# Mutations in a minibinder against a UDP binding domain

The target is the UDP binding domain of a UDP-glucose/GDP-mannose dehydrogenase family protein from Actinomycetes.

Target sequence: MLLLGASYKPNIADTRETPALPVASGLLKSGADVVYHDPNVPEFAVGERELDRVERVEDGLREADLAILLQDHACYDPVRLVASRCLLLDTRGKLAGENIRHL

Starting binder, 92 residues: MSKKEAIAYMDAMMSLNVFFAPELSLEELKKRIKSYKKYNVEDEAKEVYSFFKKIGKEDEFSKEEIIEMGKEFLKIRKKAVKKLENHLKKMQ

Computed backbone of the complex, before any changes:
Amino acid sequence: MLLLGASYKPNIADTRETPALPVASGLLKSGADVVYHDPNVPEFAVGERELDRVERVEDGLREADLAILLQDHACYDPVRLVASRCLLLDTRGKLAGENIRHL
Amino acid sequence: MSKKEAIAYMDAMMSLNVFFAPELSLEELKKRIKSYKKYNVEDEAKEVYSFFKKIGKEDEFSKEEIIEMGKEFLKIRKKAVKKLENHLKKMQ
């Protein structure tokens, strides 16, 4: 599984928890392979487990069974995400396509 | 993808529903709660089947396994509905 926007921005994260942490924790406990991409977060850990980072979104989408869009960073091009045909849960309500699911 | 992974995905989706609920308008929140309260086991089993079909794995599970996963999906959705209802009360 691929998490898009696992950001835990230092400047705004002082009182807020990223949804990526509980989501990744639950998925890992189920035995899922969990990788992430974020333009601003070079390392992301759940407890002692460092998640593998995907350098290029397109590579991660090609390999994943499904993806979850958690933050709509500018680097996430809606056209490219839909064109990937990866099954994608869009939590931001920005995407439309046959491969796109919404909350 | 295993049964455990599918159940964990459903749990993540419902948790995200609750986490992002403050972004919904009052009308959108009411609509979602009303829609979610109508789900039964058959509806959830259809969701489970549709999910596995989209990833090309619909033939990996028996009808009984799909129904059992649907029962777990319903439990997870009902928990999320309660949390959404609590949020609705705070908005009113």

All structures and effects on binding described here are computed predictions, not measurements.

## The start of helix 1 and its phenylalanine pair

Glu5→Leu with Phe19→Lys, both in helix 1 of the binder, greatly weakens predicted binding. Glu5 hydrogen-bonds to the backbone of target Ala32, which leucine cannot do; Leu5 lies against target Met1 and Asp65 instead. Phe19 rests on target Pro19, whereas Lys19 only grazes it. Either loss could be responsible.

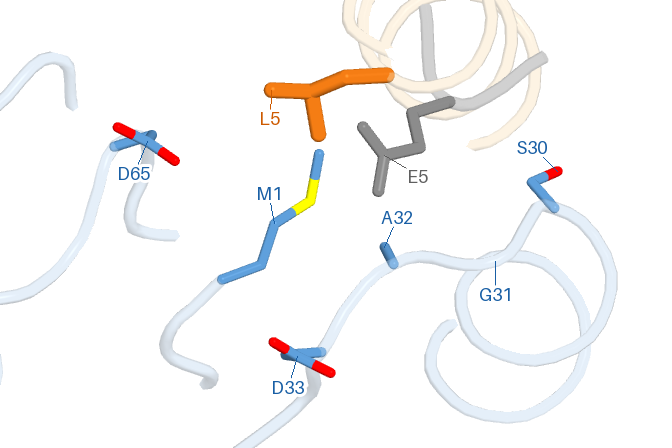
Glu5→Leu near target Met1, Ala32 and Asp65, with the old side chain in gray, the new one in orange and target residues in blue. In every panel, a dashed line is a polar contact in that particular model; some don't hold up in repeat predictions, and the text doesn't count them.

The Glu5→Ala candidate is predicted to bind far more weakly than the current lead, still the starting design. Alanine loses the hold on target Ala32, and binder Ala8, Tyr9 and Ala12 lose contact with target Leu27, Leu89 and Val23, respectively. Although new contacts form farther along, the long side chain at position 5 appears to help seat the helix.

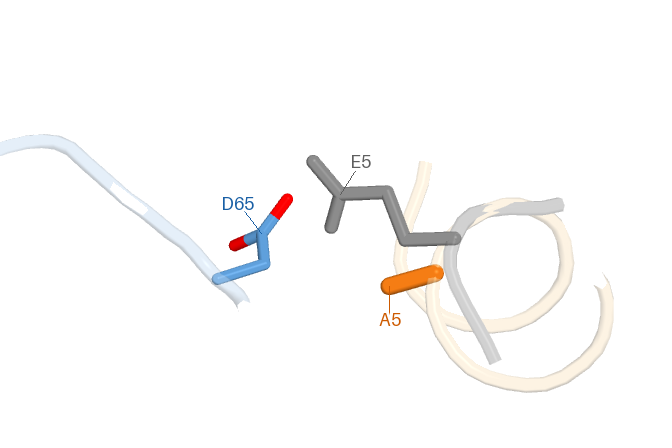
Glu5→Ala and target Asp65, with the old binder superposed on the new pose.

Glu5→Asp with Ala8→Leu makes for a worse binder in the model. Leu8 keeps the contact with target Leu27 and adds Ser30. Asp5, one methylene shorter than glutamate, misses target Ala32 and sits near the similarly charged Asp65. Lost reach and repulsion are plausible causes, but the mutations are not separated.

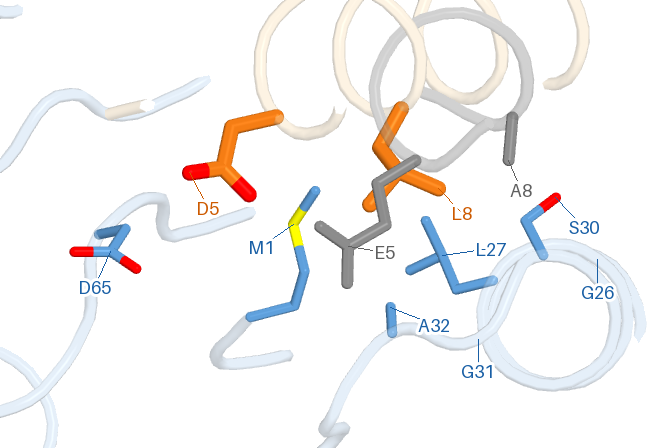
Ala8→Leu and Glu5→Asp beside target Leu27, Ser30, Ala32 and Asp65.

For this binder, Phe20→Ala severely hinders predicted binding. The helix 1 phenyl ring lies against target Thr91, Arg92 and Leu103, and without it the complex cannot be modelled reliably. A methyl group presumably covers too little of this surface.

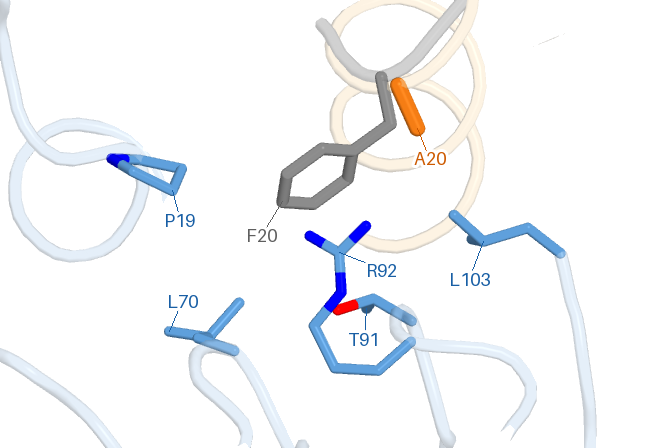
Phe20→Ala near target Thr91, Arg92 and Leu103, with the variant superposed on the earlier design's pose.

Lys4→Tyr in the binder sharply weakens computed binding. Both side chains merely brush target Ser30, so local contacts do not explain the result. The effect may be indirect: binder Glu5 leaves target Ala32 and approaches the acidic Asp65, while binder Ala8 loses target Leu27.

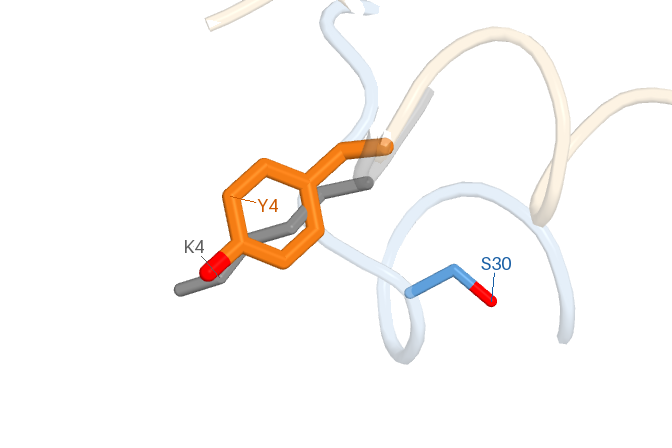
Lys4→Tyr and target Ser30, with the old binder superposed on the new pose.

Compared with the current lead, the candidate carrying Lys4→Leu and Phe20→Trp is expected to bind much less tightly. Leu4 makes fuller contact with target Ser30, but binder Glu5 again moves from target Ala32 toward Asp65. Trp20 loses target Thr91 and Leu103 and only skims Pro19 and Arg92. The indole may be too bulky for this site, though either mutation could contribute.

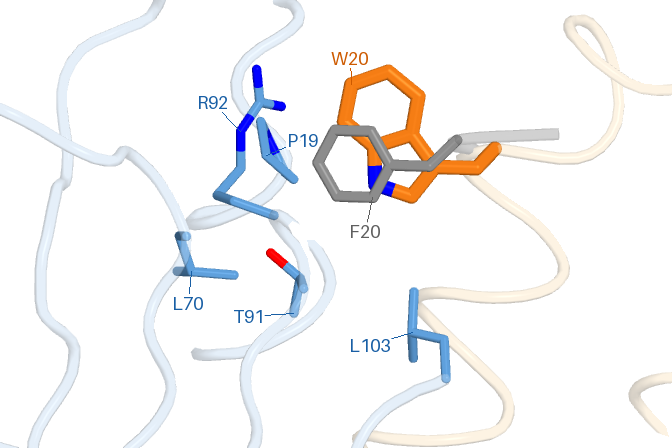
Phe20→Trp among target Pro19, Thr91, Arg92 and Leu103.

Phe20→Ser makes for a far poorer predicted binder. As with alanine, no dependable arrangement of the complex emerges. A small polar side chain seems unable to replace the ring against target Thr91, Arg92 and Leu103. None of the candidates so far is carried forward.

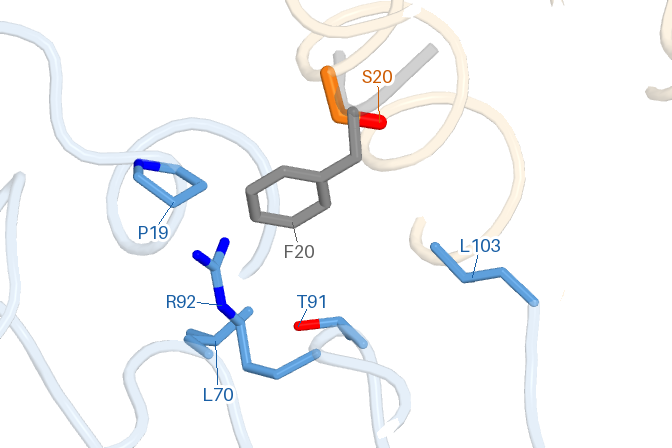
Phe20→Ser with target Pro19, Leu70, Thr91, Arg92 and Leu103.

## Position 13 and helix 3

Met13→Lys in helix 1, together with Ile55→Val in helix 3, helps predicted binding. Met13 contacts target Leu89; Lys13 keeps that contact and extends to Leu103, as its long aliphatic stem allows. Val55, like isoleucine, is only marginally in touch with target Asp65 and Leu87. The gain comes despite binder Leu16 losing target Leu103 and binder Glu47 losing its salt bridge to target Arg101. Position 13 is the likelier source, but this pairing cannot establish that. Both mutations are carried forward into the current lead.

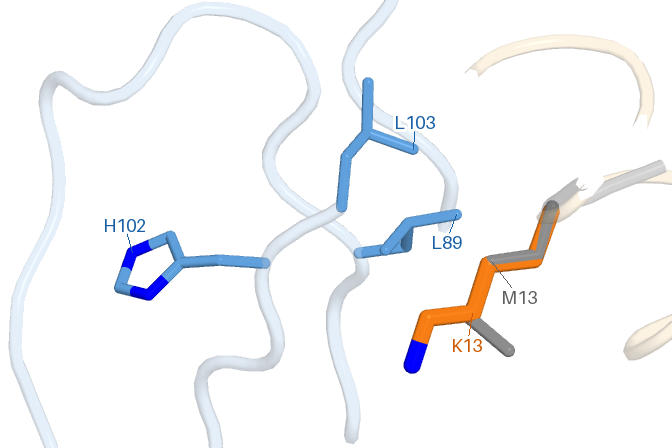
Met13→Lys beside target Leu89, His102 and Leu103.

Lys54→Val in helix 3 of the binder weakens modelled binding. In the current lead, Lys54 lies against target Leu87 and forms a salt bridge with Glu98. Valine retains Leu87 and touches Asn99 but cannot pair with the acid. Losing that charge probably contributes, and binder Glu5 and Ala12 also lose their target contacts at Ala32 and Val23.

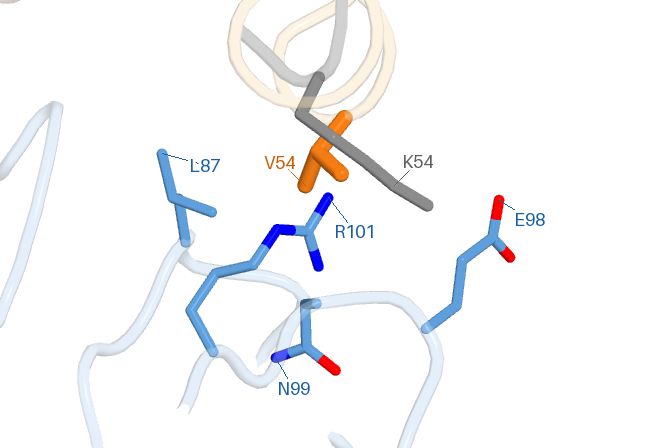
Lys54→Val with target Leu87, Glu98, Asn99 and Arg101.

The Phe51→Met candidate is predicted to bind more tightly than the current lead. Both helix 3 side chains rest on target Leu87, so the direct contact does not explain the gain. Flexible methionine may let the binder settle differently: its Lys13 now hydrogen-bonds to the backbone of target His102, and its Met1 reaches target Asp65, although its Glu5 also nears that acid. Met51 joins Lys13 and Val55 in the current lead.

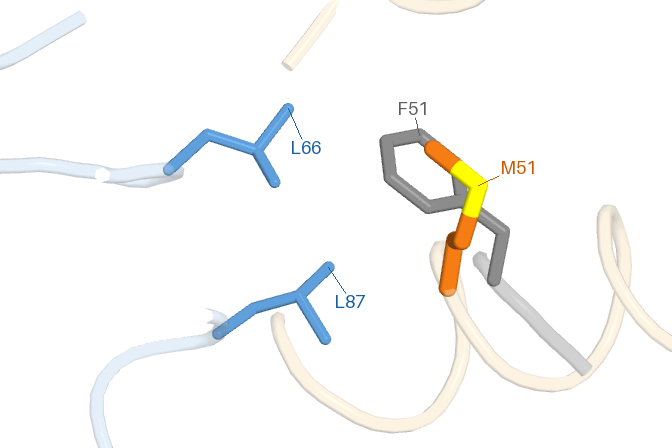
Phe51→Met next to target Leu66 and Leu87.

## The middle of helix 1 and helix 2

Leu16→Gly with Arg32→Val makes for a much worse binder by prediction. Leu16, in helix 1, sits against a nonpolar patch formed by target Pro19, Val23 and Leu70, while Arg32 reaches from helix 2 to target Leu103. With both replaced, the binder has no reliable placement, and their separate effects cannot be read from this candidate.

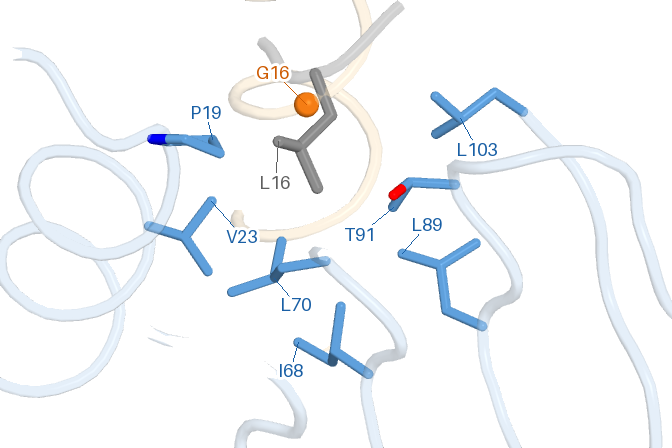
Leu16→Gly with target Pro19, Val23, Leu70 and Leu103.

Leu16→Gly alone also strongly hinders computed binding. Glycine gives up the whole nonpolar patch and makes only a glancing contact with target Leu103. It probably leaves a gap and may also destabilize the helix. This mutation is therefore enough for a large predicted loss, while the effect of Arg32→Val remains unknown.

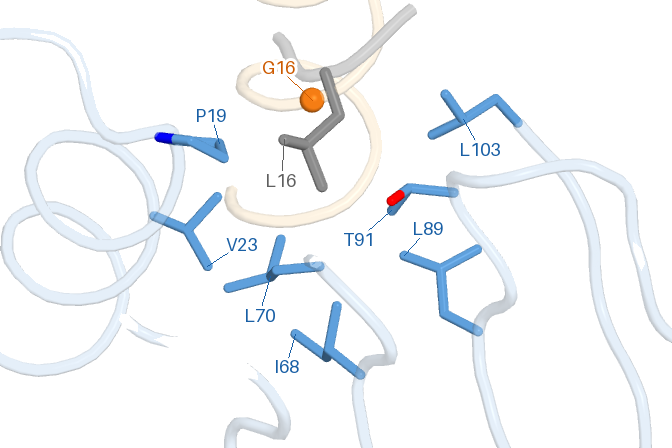
Leu16→Gly facing target Pro19, Val23, Ile68, Leu70 and Leu89.

The reversion Lys13→Met in the binder weakens predicted binding. Methionine keeps target Leu89 but loses Leu103 and the hydrogen bond to the His102 backbone. New contacts from binder Tyr9, including a hydrogen bond to the target Leu89 backbone, do not compensate. This isolates a benefit of Lys13, probably from combining a nonpolar stem with an amine that donates a hydrogen bond.

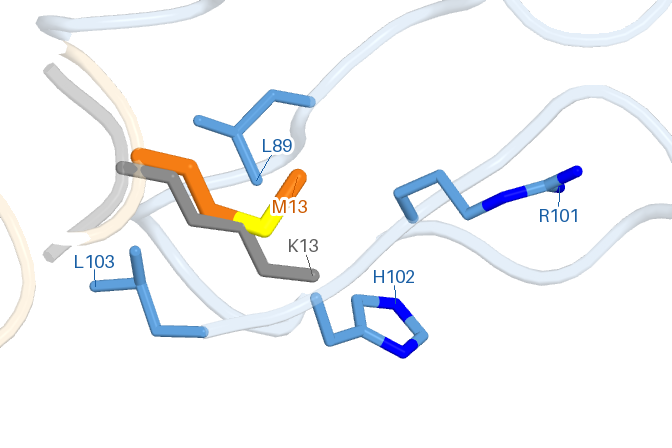
Lys13→Met near target Leu89, Arg101, His102 and Leu103.

## The N-terminus and the interface margins

The candidate with Glu5→Ala and Phe19→Asn is predicted to bind far more weakly than the current lead. Ala5 removes the like-charge pairing with target Asp65 but also loses Ala32. Asn19 leaves target Pro19 and only brushes Pro22, while binder Phe20 loses target Arg92. Since Glu5→Ala alone is costly in the starting design, the result does not establish a role for Phe19.

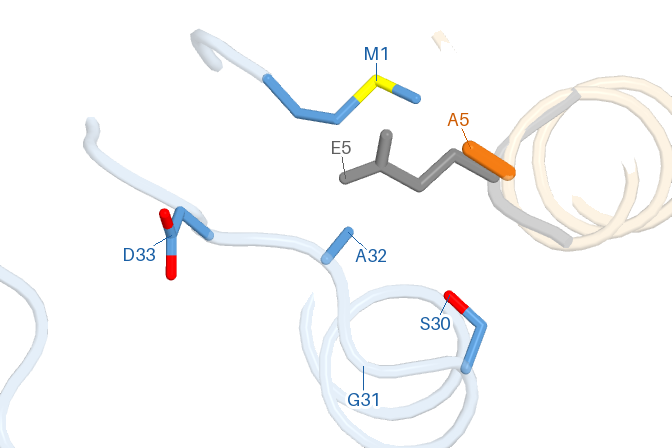
Glu5→Ala with target Met1, Ser30, Ala32 and Asp33.

Met1→Asn with Glu5→Lys makes for a worse modelled binder. Lys5 preserves the contact with target Ala32 and removes the acid near Asp65, which looks favorable. However, binder Met1 lies against target Asp65 and Leu66 and hydrogen-bonds to Asp65 through its backbone, whereas Asn1 finds no lasting partner. Release of the N-terminus may outweigh any benefit from the charge reversal.

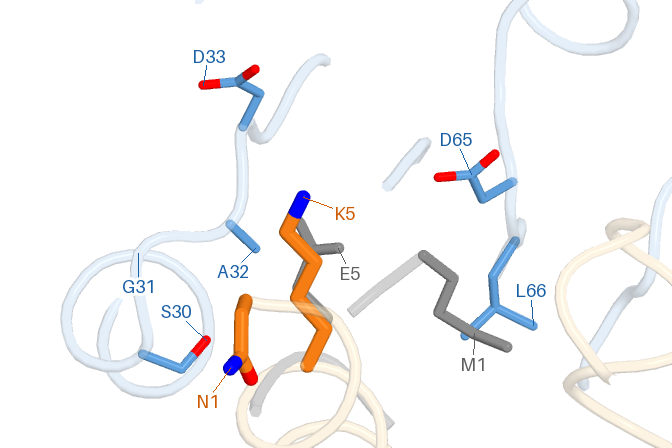
Glu5→Lys and Met1→Asn near target Ala32, Asp65 and Leu66.

For this binder, Met1→Ile with Glu23→Ser hinders predicted binding. Ile1 reproduces methionine's contacts with target Asp65 and Leu66. Ser23, short and uncharged, loses the salt bridge from helix 1 to target Arg92, and neighboring binder Phe20 loses that arginine too. The contacts point to position 23, though it is not tested alone.

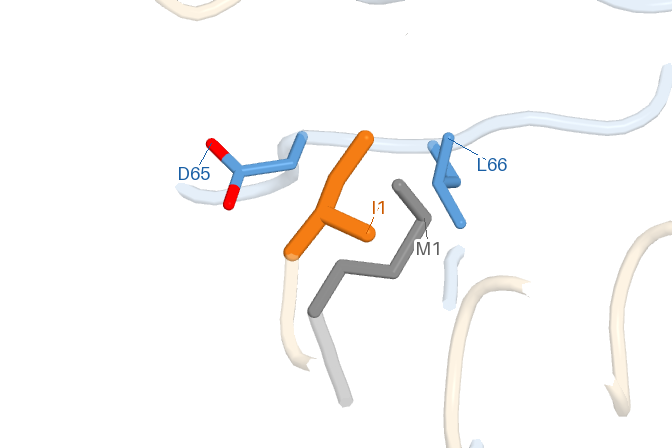
Met1→Ile against target Asp65 and Leu66.

Ala8→Pro in the binder weakens expected binding. Ala8 lightly touches target Leu27 and Ser30; proline makes firmer contact with Ser30, while binder Glu47 loses close contact with target Arg101. Proline lacks a backbone amide hydrogen and may distort helix 1, although the contacts do not show this.

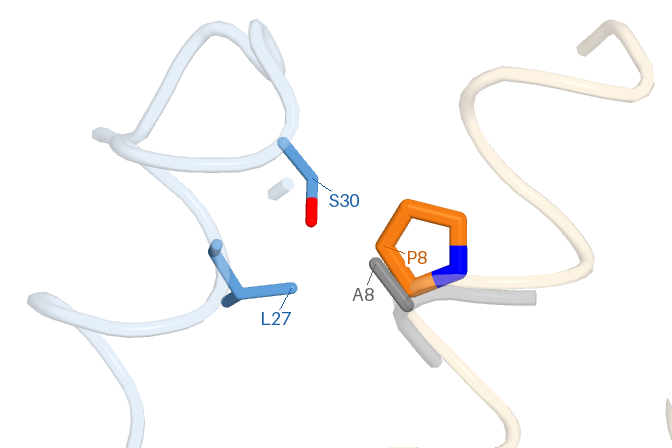
Ala8→Pro beside target Leu27 and Ser30.

Relative to the current lead, the candidate with Ala8→Lys and Lys54→Glu is predicted to bind less tightly. Lys8 hydrogen-bonds to the backbone of target Ser30 and reaches Ala32, which binder Glu5 loses. Lys54 here lies near target Arg85, and Glu54 turns that like-charge pairing into a salt bridge but sits close to the acidic Glu98. Binder Glu47 and Val55 also lose contacts with target Arg101 and Asp65. The added interactions apparently do not repay these costs, and neither mutation can be singled out.

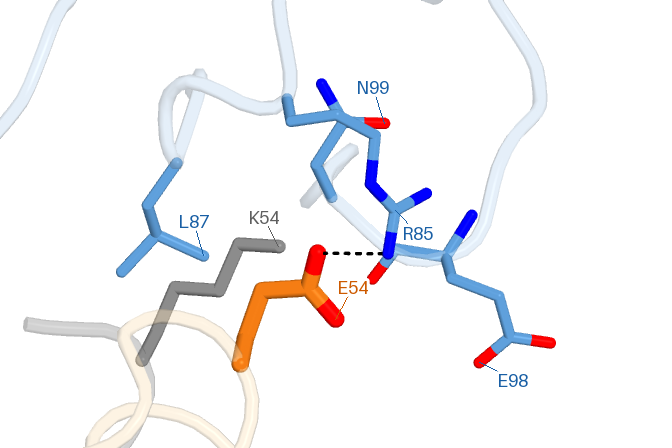
Lys54→Glu among target Arg85, Leu87, Glu98 and Asn99.

## The complete interface

The best design carries Met13→Lys, Phe51→Met and Ile55→Val. Its interface is modelled with confidence, and it is predicted to bind far better than the starting design.

Final binder: MSKKEAIAYMDAKMSLNVFFAPELSLEELKKRIKSYKKYNVEDEAKEVYSMFKKVGKEDEFSKEEIIEMGKEFLKIRKKAVKKLENHLKKMQ

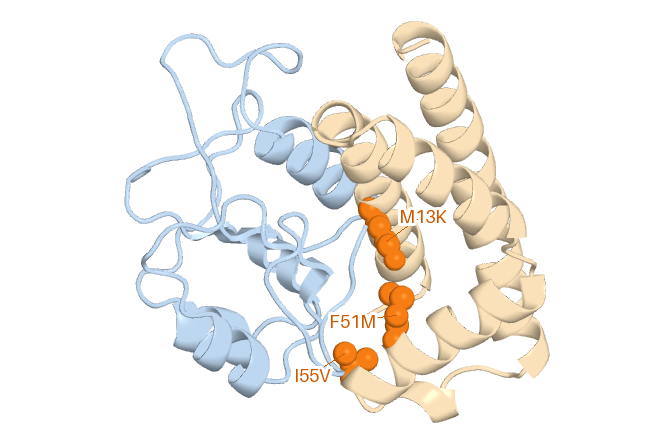
The final complex, with the target in pale blue, the binder in pale orange and the side chains that differ from the start as orange spheres.

The predictions favor an interface carried by nonpolar side chains on binder helix 1: leucine at 16 against target Pro19, Val23 and Leu70, and phenylalanine at 20 against target Thr91, Arg92 and Leu103. Lysine is preferred to methionine at binder position 13, where it spans target Leu89 and Leu103 and bonds to the His102 backbone. In helix 3, methionine is preferred to phenylalanine at 51, over target Leu87, and lysine to valine at 54. Val55 has no demonstrated benefit of its own.

At the margins, the predictions favor keeping Glu5 within reach of target Ala32, along with Lys4 and a small, helix-compatible Ala8. Evidence from paired mutations more tentatively supports a nonpolar binder residue 1 against target Leu66, a ring at 19 against target Pro19, and an acid at 23 for target Arg92.

The predictions disfavor small side chains at binder positions 5, 16 and 20, tyrosine at 4, proline at 8, and possibly an oversized ring at 20. Extra contacts at the edge do not by themselves improve predicted binding when existing ones are displaced.